Biochemist: The target is NADH-quinone oxidoreductase subunit NuoE, from bacteria.

Target sequence: MCQNCNLDENQKKLQEVFDKYKDTQGALIPVLHEAQEIYGYLPLSVQEAVADALEIPLSEVYGVVTFYTHFSLYPKGKYKIQICLGTACYVKGANNILEELKKQLGIDVGQSTKDGKFSLDACRCVGACGIAPVMMINDDVYGSLAVSDVADILKKY

Starting binder: SFYRRYVREGFREMYEYLKKGEYEEAYEIAREVYEVVKKAGSNYRIYLHHLYYVAYMIKKGKVDVKDFERILEVLR

This is the structural model for those sequences.
């Protein structure tokens, strides 16, 4: 059985990321970001590959992955929903938006749908309070939300 | 120490620009702080990780206030 003939697309993409940043100062952050885009999250095996490629201790990689909210140790949905629960959003009814999201998706905060399509997180946003209530789906921003908007927005994905 | 205070003041200044939506100005402060800290040597690698992270997220338009607040707390 020839295991060396099996070219995994994710492993190929990850090697391309290593090659792209090999001579870059501060490569760890962009490498971890692109690795997470490839795999959806940063399991220990991916962190080991990053540590080996960048020649830094695994403990340093793990510290970075666990310090910043952008990086995830656990699988995320294809579309990451982040509902803002900052003070301004909360006052304007962000909790009602969150409850409708839970209802439509059948999940709680911190969970993903069983088909892997959506994950649901709550966060605080900087600079977005003027359009509260606000949520993001990956890079798409939806402001001035009403509960009735939620189903229509989710249909776009 | 000088570097810790310098970095903390830099992050506070970045935060003020970010509150005004002035991302390019915040990014330029991150670059300035980075150049100073880079010369300080390996003992300051954690500061470099914070600077790399915020500079990268500023360019992505994805700055999360929780990360920023955690960084400022660690630098206190």
């Amino acid at each position: 059985m020839c295991q060396n003939c099996n070219l995994d697309e994710n492993q190929k993409k990850l090697q391309e990321v290593f090659d792209k940043y090999k001579d870059t100062q501060g490569a760890l952050i962009p490498v971890l970001h692109e690795a997470q885009e490839i795999y959806g999250y940063l399991p220990l095996s991916v962190q080991e590959a990053v540590a080996d490629a960048l020649e830094i201790p695994l403990s340093e990689v793990y510290g970075v992955v666990t310090f910043y909210t952008h990086f995830s140790l656990y699988p995320k949905g294809k579309y990451k929903i982040q509902i803002c629960l900052g003070t301004a959003c909360y006052v304007k009814g962000a909790n009602n938006i969150l409850e409708e999201l839970k209802k439509q998706l059948g999940i709680d905060v911190g969970q993903s749908t069983k088909d892997g399509k959506f994950s649901l997180d709550a966060c605080r946003c900087v600079g977005a309070c003027g359009i509260a209530p606000v949520m993001m789906i990956n890079d798409d921003v939806y402001g001035s939300l009403a509960v009735s908007d939620v189903a229509d927005i989710l249909k776009k994905y | 120490s000088f570097y810790r205070r310098y970095v903390r003041e830099g992050f506070r200044e970045m935060y003020e620009y970010l509150k005004k939506g002035e991302y390019e100005e915040a990014y330029e402060i991150a670059r300035e702080v980075y150049e100073v800290v880079k010369k300080a040597g390996s003992n300051y690698r954690i500061y470099l990780h914070h600077l790399y992270y915020v500079a990268y997220m500023i360019k992505k338009g994805k700055v999360d206030v929780k990360d920023f607040e955690r960084i400022l707390e660690v630098l206190r």

Structural biologist: All the structures and binding effects here are computed predictions, not laboratory measurements.

Biochemist: Is leucine in place of both Tyr53 and Asp67 in the binder favourable or unfavourable for binding?

Structural biologist: Strongly unfavourable, by prediction. Tyr53, on helix 3, rests against the target's Ile29, Tyr68, His70 and Phe71, while Asp67, on helix 4, hydrogen-bonds to target Thr69. Leucine offers neither a ring nor a polar group, and the variant has no reliable docked position.

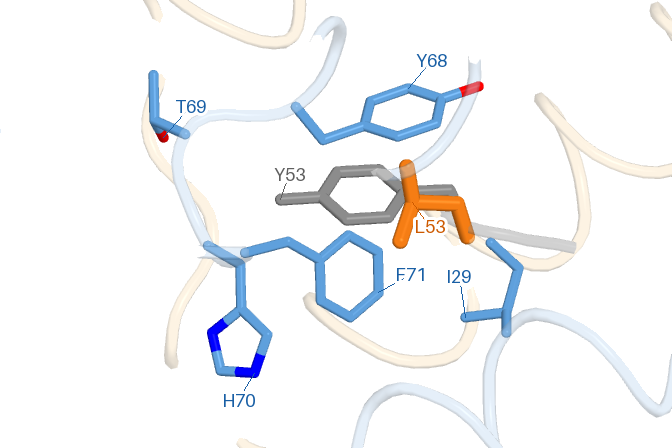
Leucine in place of Tyr53 near target Ile29, Tyr68, His70 and Phe71, with the old side chain gray, the new orange and target residues blue. Throughout, dashed lines are the polar contacts of just the one model drawn; only those that persist from model to model count as bonds in the text.

Biochemist: Do glutamate in place of Asp64 and leucine in place of Val74 leave binding better or worse?

Structural biologist: Much worse, the model says. Asp64, in a loop, hydrogen-bonds to target Thr69, and Val74, on helix 4, touches target Phe67. Both substitutions keep the chemistry but add length, which may spoil the fit.

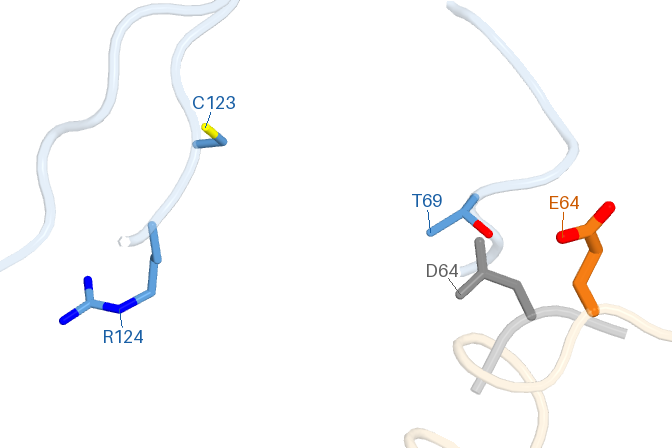
Glutamate in place of Asp64, near target Thr69.

Biochemist: Do asparagine in place of Lys38 and proline in place of Asp67 make a better or worse binder?

Structural biologist: A far worse predicted binder. Lys38, on helix 2, only grazes target Gln25. I suspect the proline more, since it cannot reproduce the aspartate's bonds to target Thr69 and may distort helix 4.

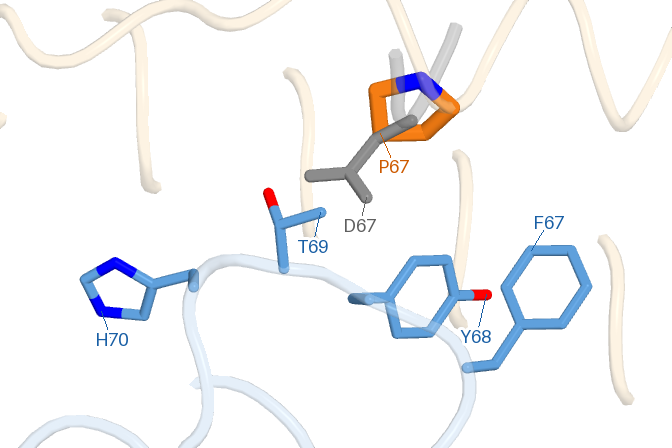
Proline in place of Asp67, near target Tyr68 and Thr69.

Biochemist: Do glutamine in place of Tyr53 and glutamate in place of Asp67 make it stickier?

Structural biologist: No, it is predicted to be much less sticky. Glutamine lacks the flat face that tyrosine lays on the target, and glutamate may overreach target Thr69.

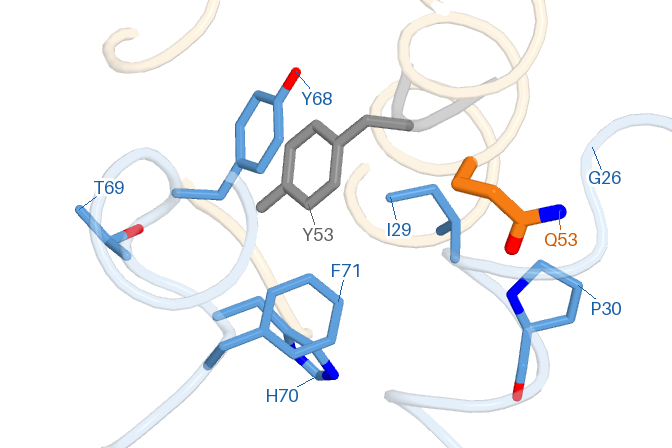
Glutamine in place of Tyr53, near target Ile29, Tyr68 and Phe71.

Biochemist: Is lysine in place of both Asn43 and Ile46 favourable or unfavourable?

Structural biologist: Strongly favourable in the prediction, so this variant becomes the parent. Neither position 43, in a loop, nor 46, on helix 3, steadily touches the target before or after, and Asp64 actually loses its bond to target Thr69. The contacts don't explain the gain.

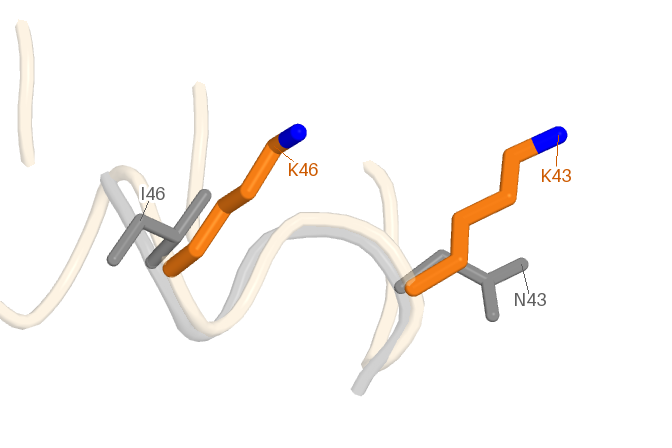
Lysine in place of Asn43 and Ile46, with no target residue close enough to draw.

Biochemist: With arginine in place of Lys38 and tyrosine in place of Arg70, is binding better or worse than the parent's?

Structural biologist: Far worse, as modelled. Lys38 has no lasting contact, but Arg70, on helix 4, lies against target Phe67 and hydrogen-bonds to its backbone. A rigid tyrosine probably cannot do both.

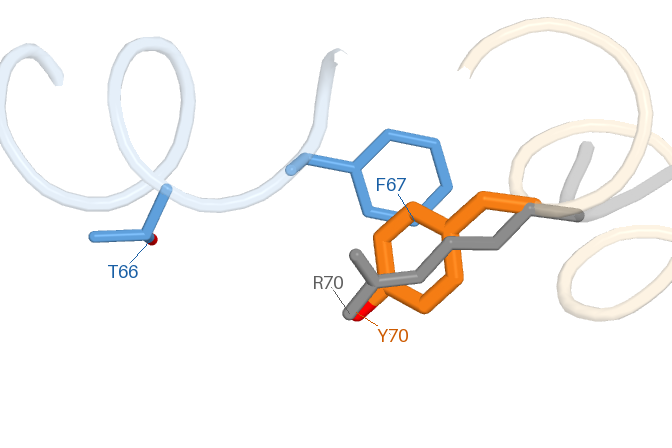
Tyrosine in place of Arg70, near target Thr66 and Phe67.

Biochemist: Would proline in place of His49 and leucine in place of Tyr53 give a better or worse binder?

Structural biologist: A much worse one, computationally. His49, on helix 3, hydrogen-bonds to target Glu60 and touches Val64, and this parent's Tyr53 also bonds to the backbone of target His70. Neither replacement can supply those bonds, and proline may kink the helix.

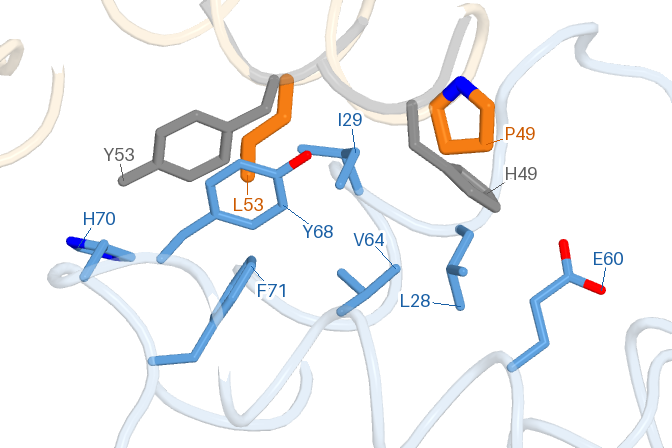
Proline in place of His49 and leucine in place of Tyr53, near target Glu60, Val64 and Tyr68.

Biochemist: Is it stickier with glutamate in place of Asp64 and glutamine in place of Ile71?

Structural biologist: No, predicted stickiness falls sharply. Asp64 now only brushes target Thr69, whereas Ile71, on helix 4, nestles against target Phe67 and Tyr68. A polar amide may suit those rings poorly, though the glutamate also appeared in an earlier losing variant.

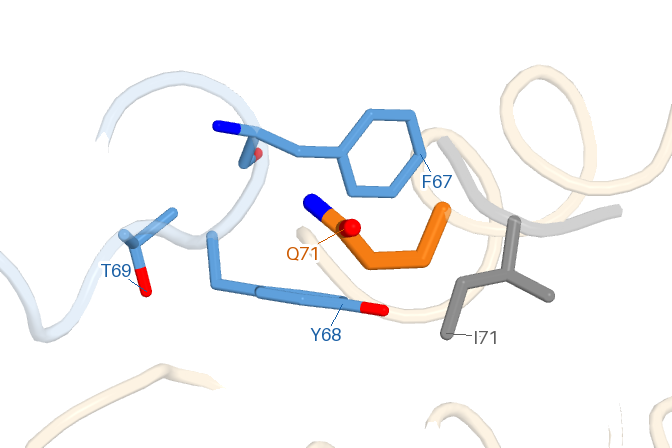
Glutamine in place of Ile71, near target Phe67 and Tyr68.

Biochemist: Are glutamate in place of Arg45 and methionine in place of Tyr53 favourable or unfavourable?

Structural biologist: Predicted to be very unfavourable. Arg45, on helix 3, has no stable contact in this parent, but forms a salt bridge with target Glu60 in the starting design, so an acid there could be repelled. Methionine, though hydrophobic, lacks tyrosine's ring and hydroxyl.

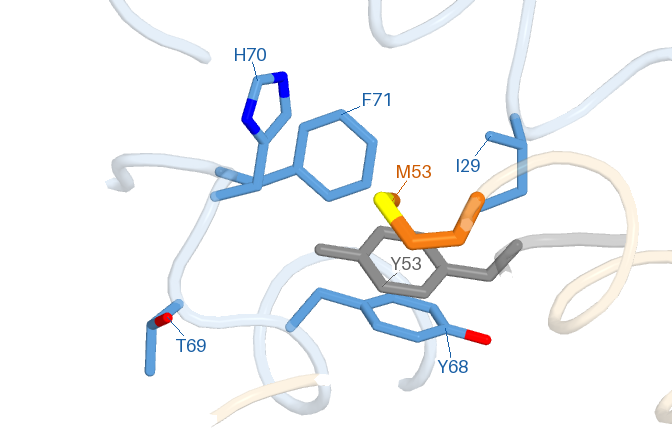
Methionine in place of Tyr53, near target Ile29, Tyr68 and Phe71.

Biochemist: Do leucine in place of His50 and tryptophan in place of Tyr53 leave binding better or worse?

Structural biologist: Much worse, by prediction. His50, on helix 3, meets target Phe67 and Tyr68 and hydrogen-bonds to the latter, which leucine's side chain cannot do. Tryptophan is aromatic but may be too bulky.

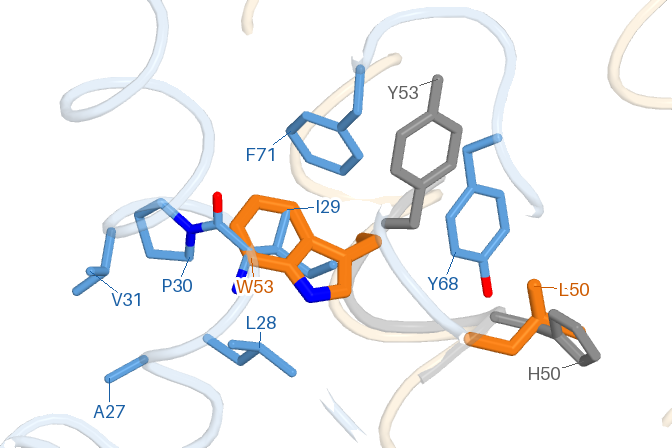
Leucine in place of His50 and tryptophan in place of Tyr53, near target Ile29, Tyr68 and Phe71.

Biochemist: Do valine in place of Ala30 and glutamate in place of Val74 make a better or worse binder?

Structural biologist: A better predicted binder, and the new parent. Position 30, on helix 2, makes no steady target contact either way, and Glu74 leans on target Phe67 as valine did. The contacts show no reason for the gain, or which substitution provides it.

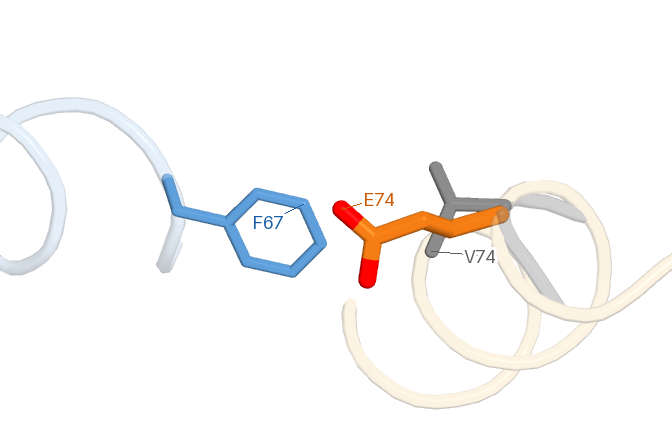
Glutamate in place of Val74, near target Phe67.

Biochemist: Do leucine in place of Tyr15 and glutamate in place of Arg70 make it stickier?

Structural biologist: No, far less sticky in the model. Tyr15, on helix 1, has no regular target contact. Arg70 here bonds to the backbone of target Thr66 and Phe67, presumably as a hydrogen-bond donor, a role glutamate cannot fill.

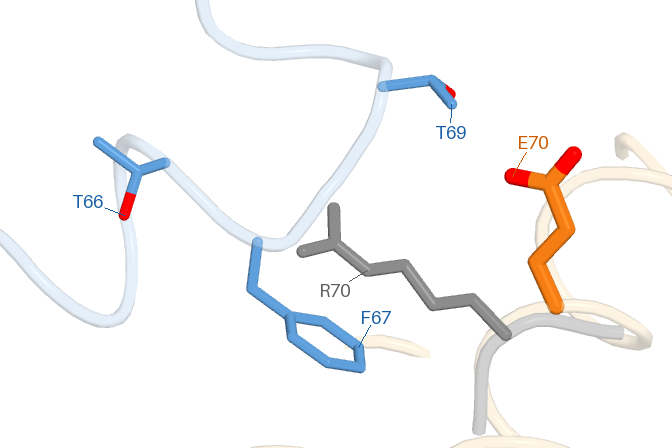
Glutamate in place of Arg70, near target Thr66 and Phe67.

Biochemist: Are serine in place of Asp67 and isoleucine in place of Arg70 favourable or unfavourable?

Structural biologist: Strongly unfavourable, as computed, although this variant does dock. Ser67 keeps only the bond to target Thr69's backbone. Ile70 touches target Phe67, Cys125 and Val126 but loses arginine's backbone bonds, and binder Met57 leaves target His70. The added hydrophobic contact apparently cannot offset these losses.

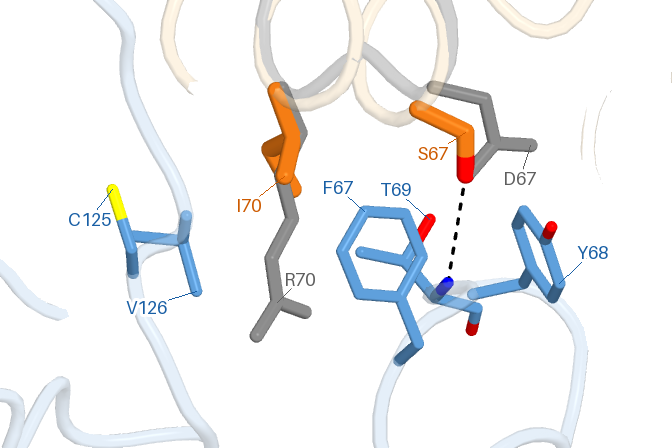
Serine in place of Asp67 and isoleucine in place of Arg70, near target Phe67, Thr69, Cys125 and Val126.

Biochemist: Is binding better or worse with glutamate in place of both Met57 and Asp67?

Structural biologist: The prediction is far worse. Met57, on helix 3, rests on target His70, where a charged group may fit less well. Glutamate at 67 again appears in a losing variant, hinting that length matters beside target Thr69.

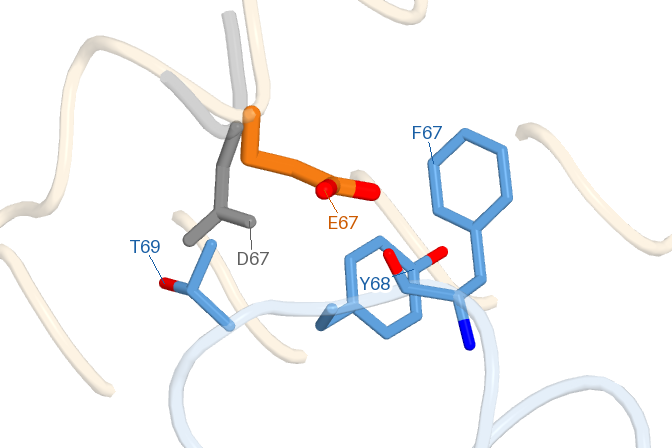
Glutamate in place of Asp67, near target Tyr68 and Thr69.

Biochemist: Would glutamine in place of His49 and tyrosine in place of Ile71 give a better or worse binder?

Structural biologist: A much worse one, the model suggests. Glutamine can hydrogen-bond but may not match histidine's fit against target Glu60 and Val64, while tyrosine could crowd target Phe67.

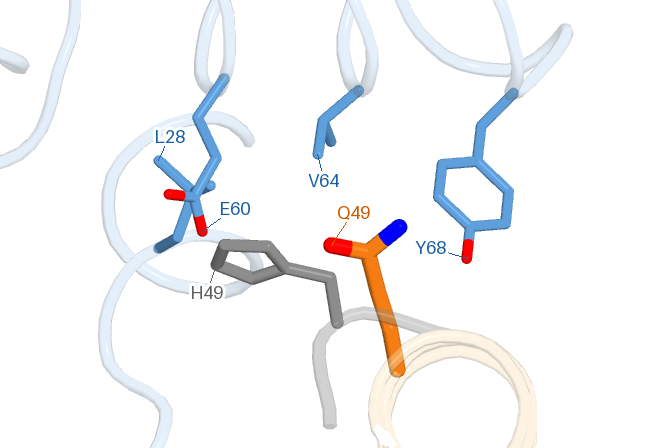
Glutamine in place of His49, near target Glu60 and Val64.

Biochemist: Is it stickier with leucine in place of His50 and lysine in place of Glu74?

Structural biologist: No, it is expected to be much less sticky. Leucine again removes the histidine side chain that bonds with target Tyr68, and lysine reverses the charge beside target Phe67. Either could be responsible.

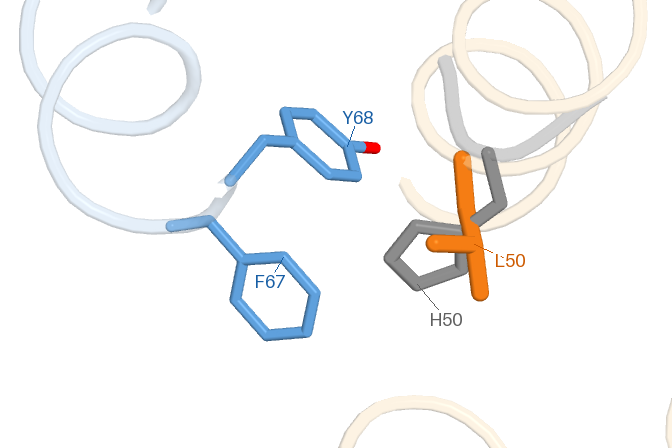
Leucine in place of His50, near target Phe67 and Tyr68.

Biochemist: Are glutamate in place of Lys62 and isoleucine in place of Phe68 favourable or unfavourable?

Structural biologist: Favourable, by prediction, and both are carried forward. Lys62, in a loop, had no steady contact, but Glu62 hydrogen-bonds to target His33, which binder Met57 now touches too. Position 68, on helix 4, has no settled contact either way. Pairing an acid with histidine plausibly helps, though its effect isn't isolated.

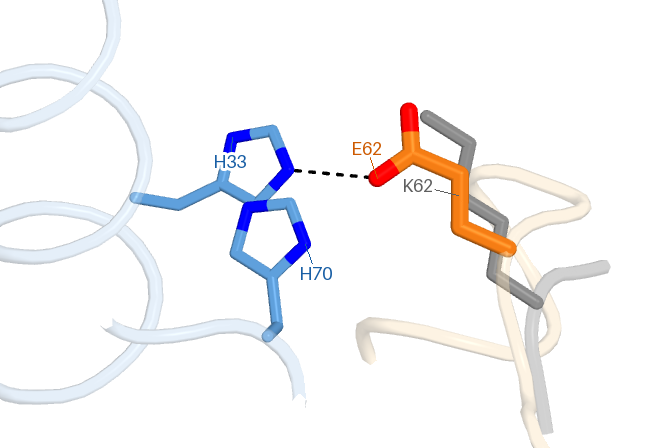
Glutamate in place of Lys62, near target His33 and His70.

Biochemist: Does aspartate in place of both Tyr53 and Glu74 leave binding better or worse?

Structural biologist: Far worse in the prediction, with no dependable docking. A small charged group probably suits the largely hydrophobic patch around target Ile29 and Phe71 poorly, and the shorter acid at 74 may miss target Phe67.

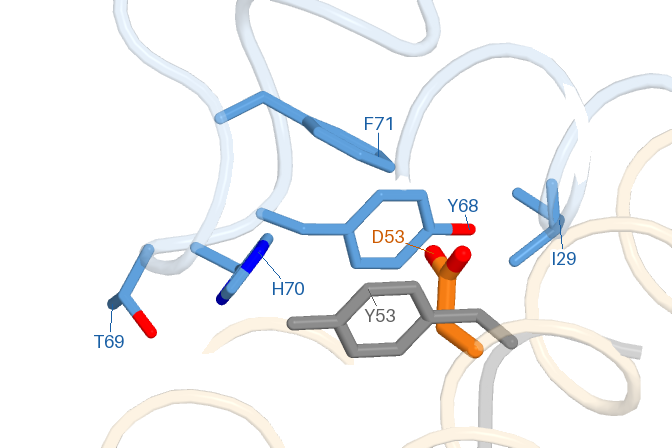
Aspartate in place of Tyr53, near target Ile29, Tyr68 and Phe71.

Biochemist: Which design comes out best overall?

Structural biologist: The one carrying Val30, Lys43, Lys46, Glu62, Ile68 and Glu74. It is predicted to bind far better than the start, with a confidently modelled interface.

Final binder: SFYRRYVREGFREMYEYLKKGEYEEAYEIVREVYEVVKKAGSKYRKYLHHLYYVAYMIKKGEVDVKDIERILEELR

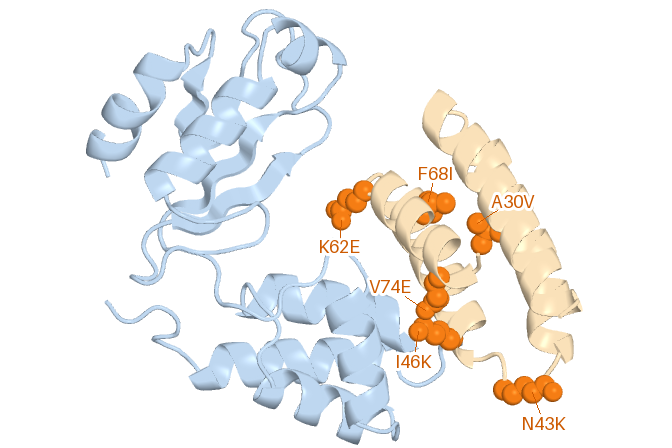
The final complex, with the target pale blue, the binder pale orange and side chains that differ from the start as orange spheres.

Biochemist: What does this target want from a binder?

Structural biologist: On helix 3, the predictions favour Tyr53 against target Ile29, Tyr68, His70 and Phe71, with hydrogen-bonding histidines at 49 and 50 for target Glu60 and Tyr68. Arg45 pairs with target Glu60, and Met57 covers target His33 and His70. Tyr52 and Tyr56, never varied, cover target Gln25 and Gly26, and Ile29, Pro30 and His33, respectively.

On helix 4, they favour a short acid at 67 for target Thr69, arginine at 70 for the backbone of target Phe67, and compact, hydrophobic Ile71 against that ring. The gains come with peripheral changes, including glutamates at 62 and 74.

Substitutions always come in pairs, so individual blame is uncertain, and most losing variants dock too unreliably to reveal new contacts. Still, the predictions argue against prolines in these helices, trading hydrogen bonds for hydrophobic bulk, and replacing binder residues 49, 50, 53, 67, 70 or 71.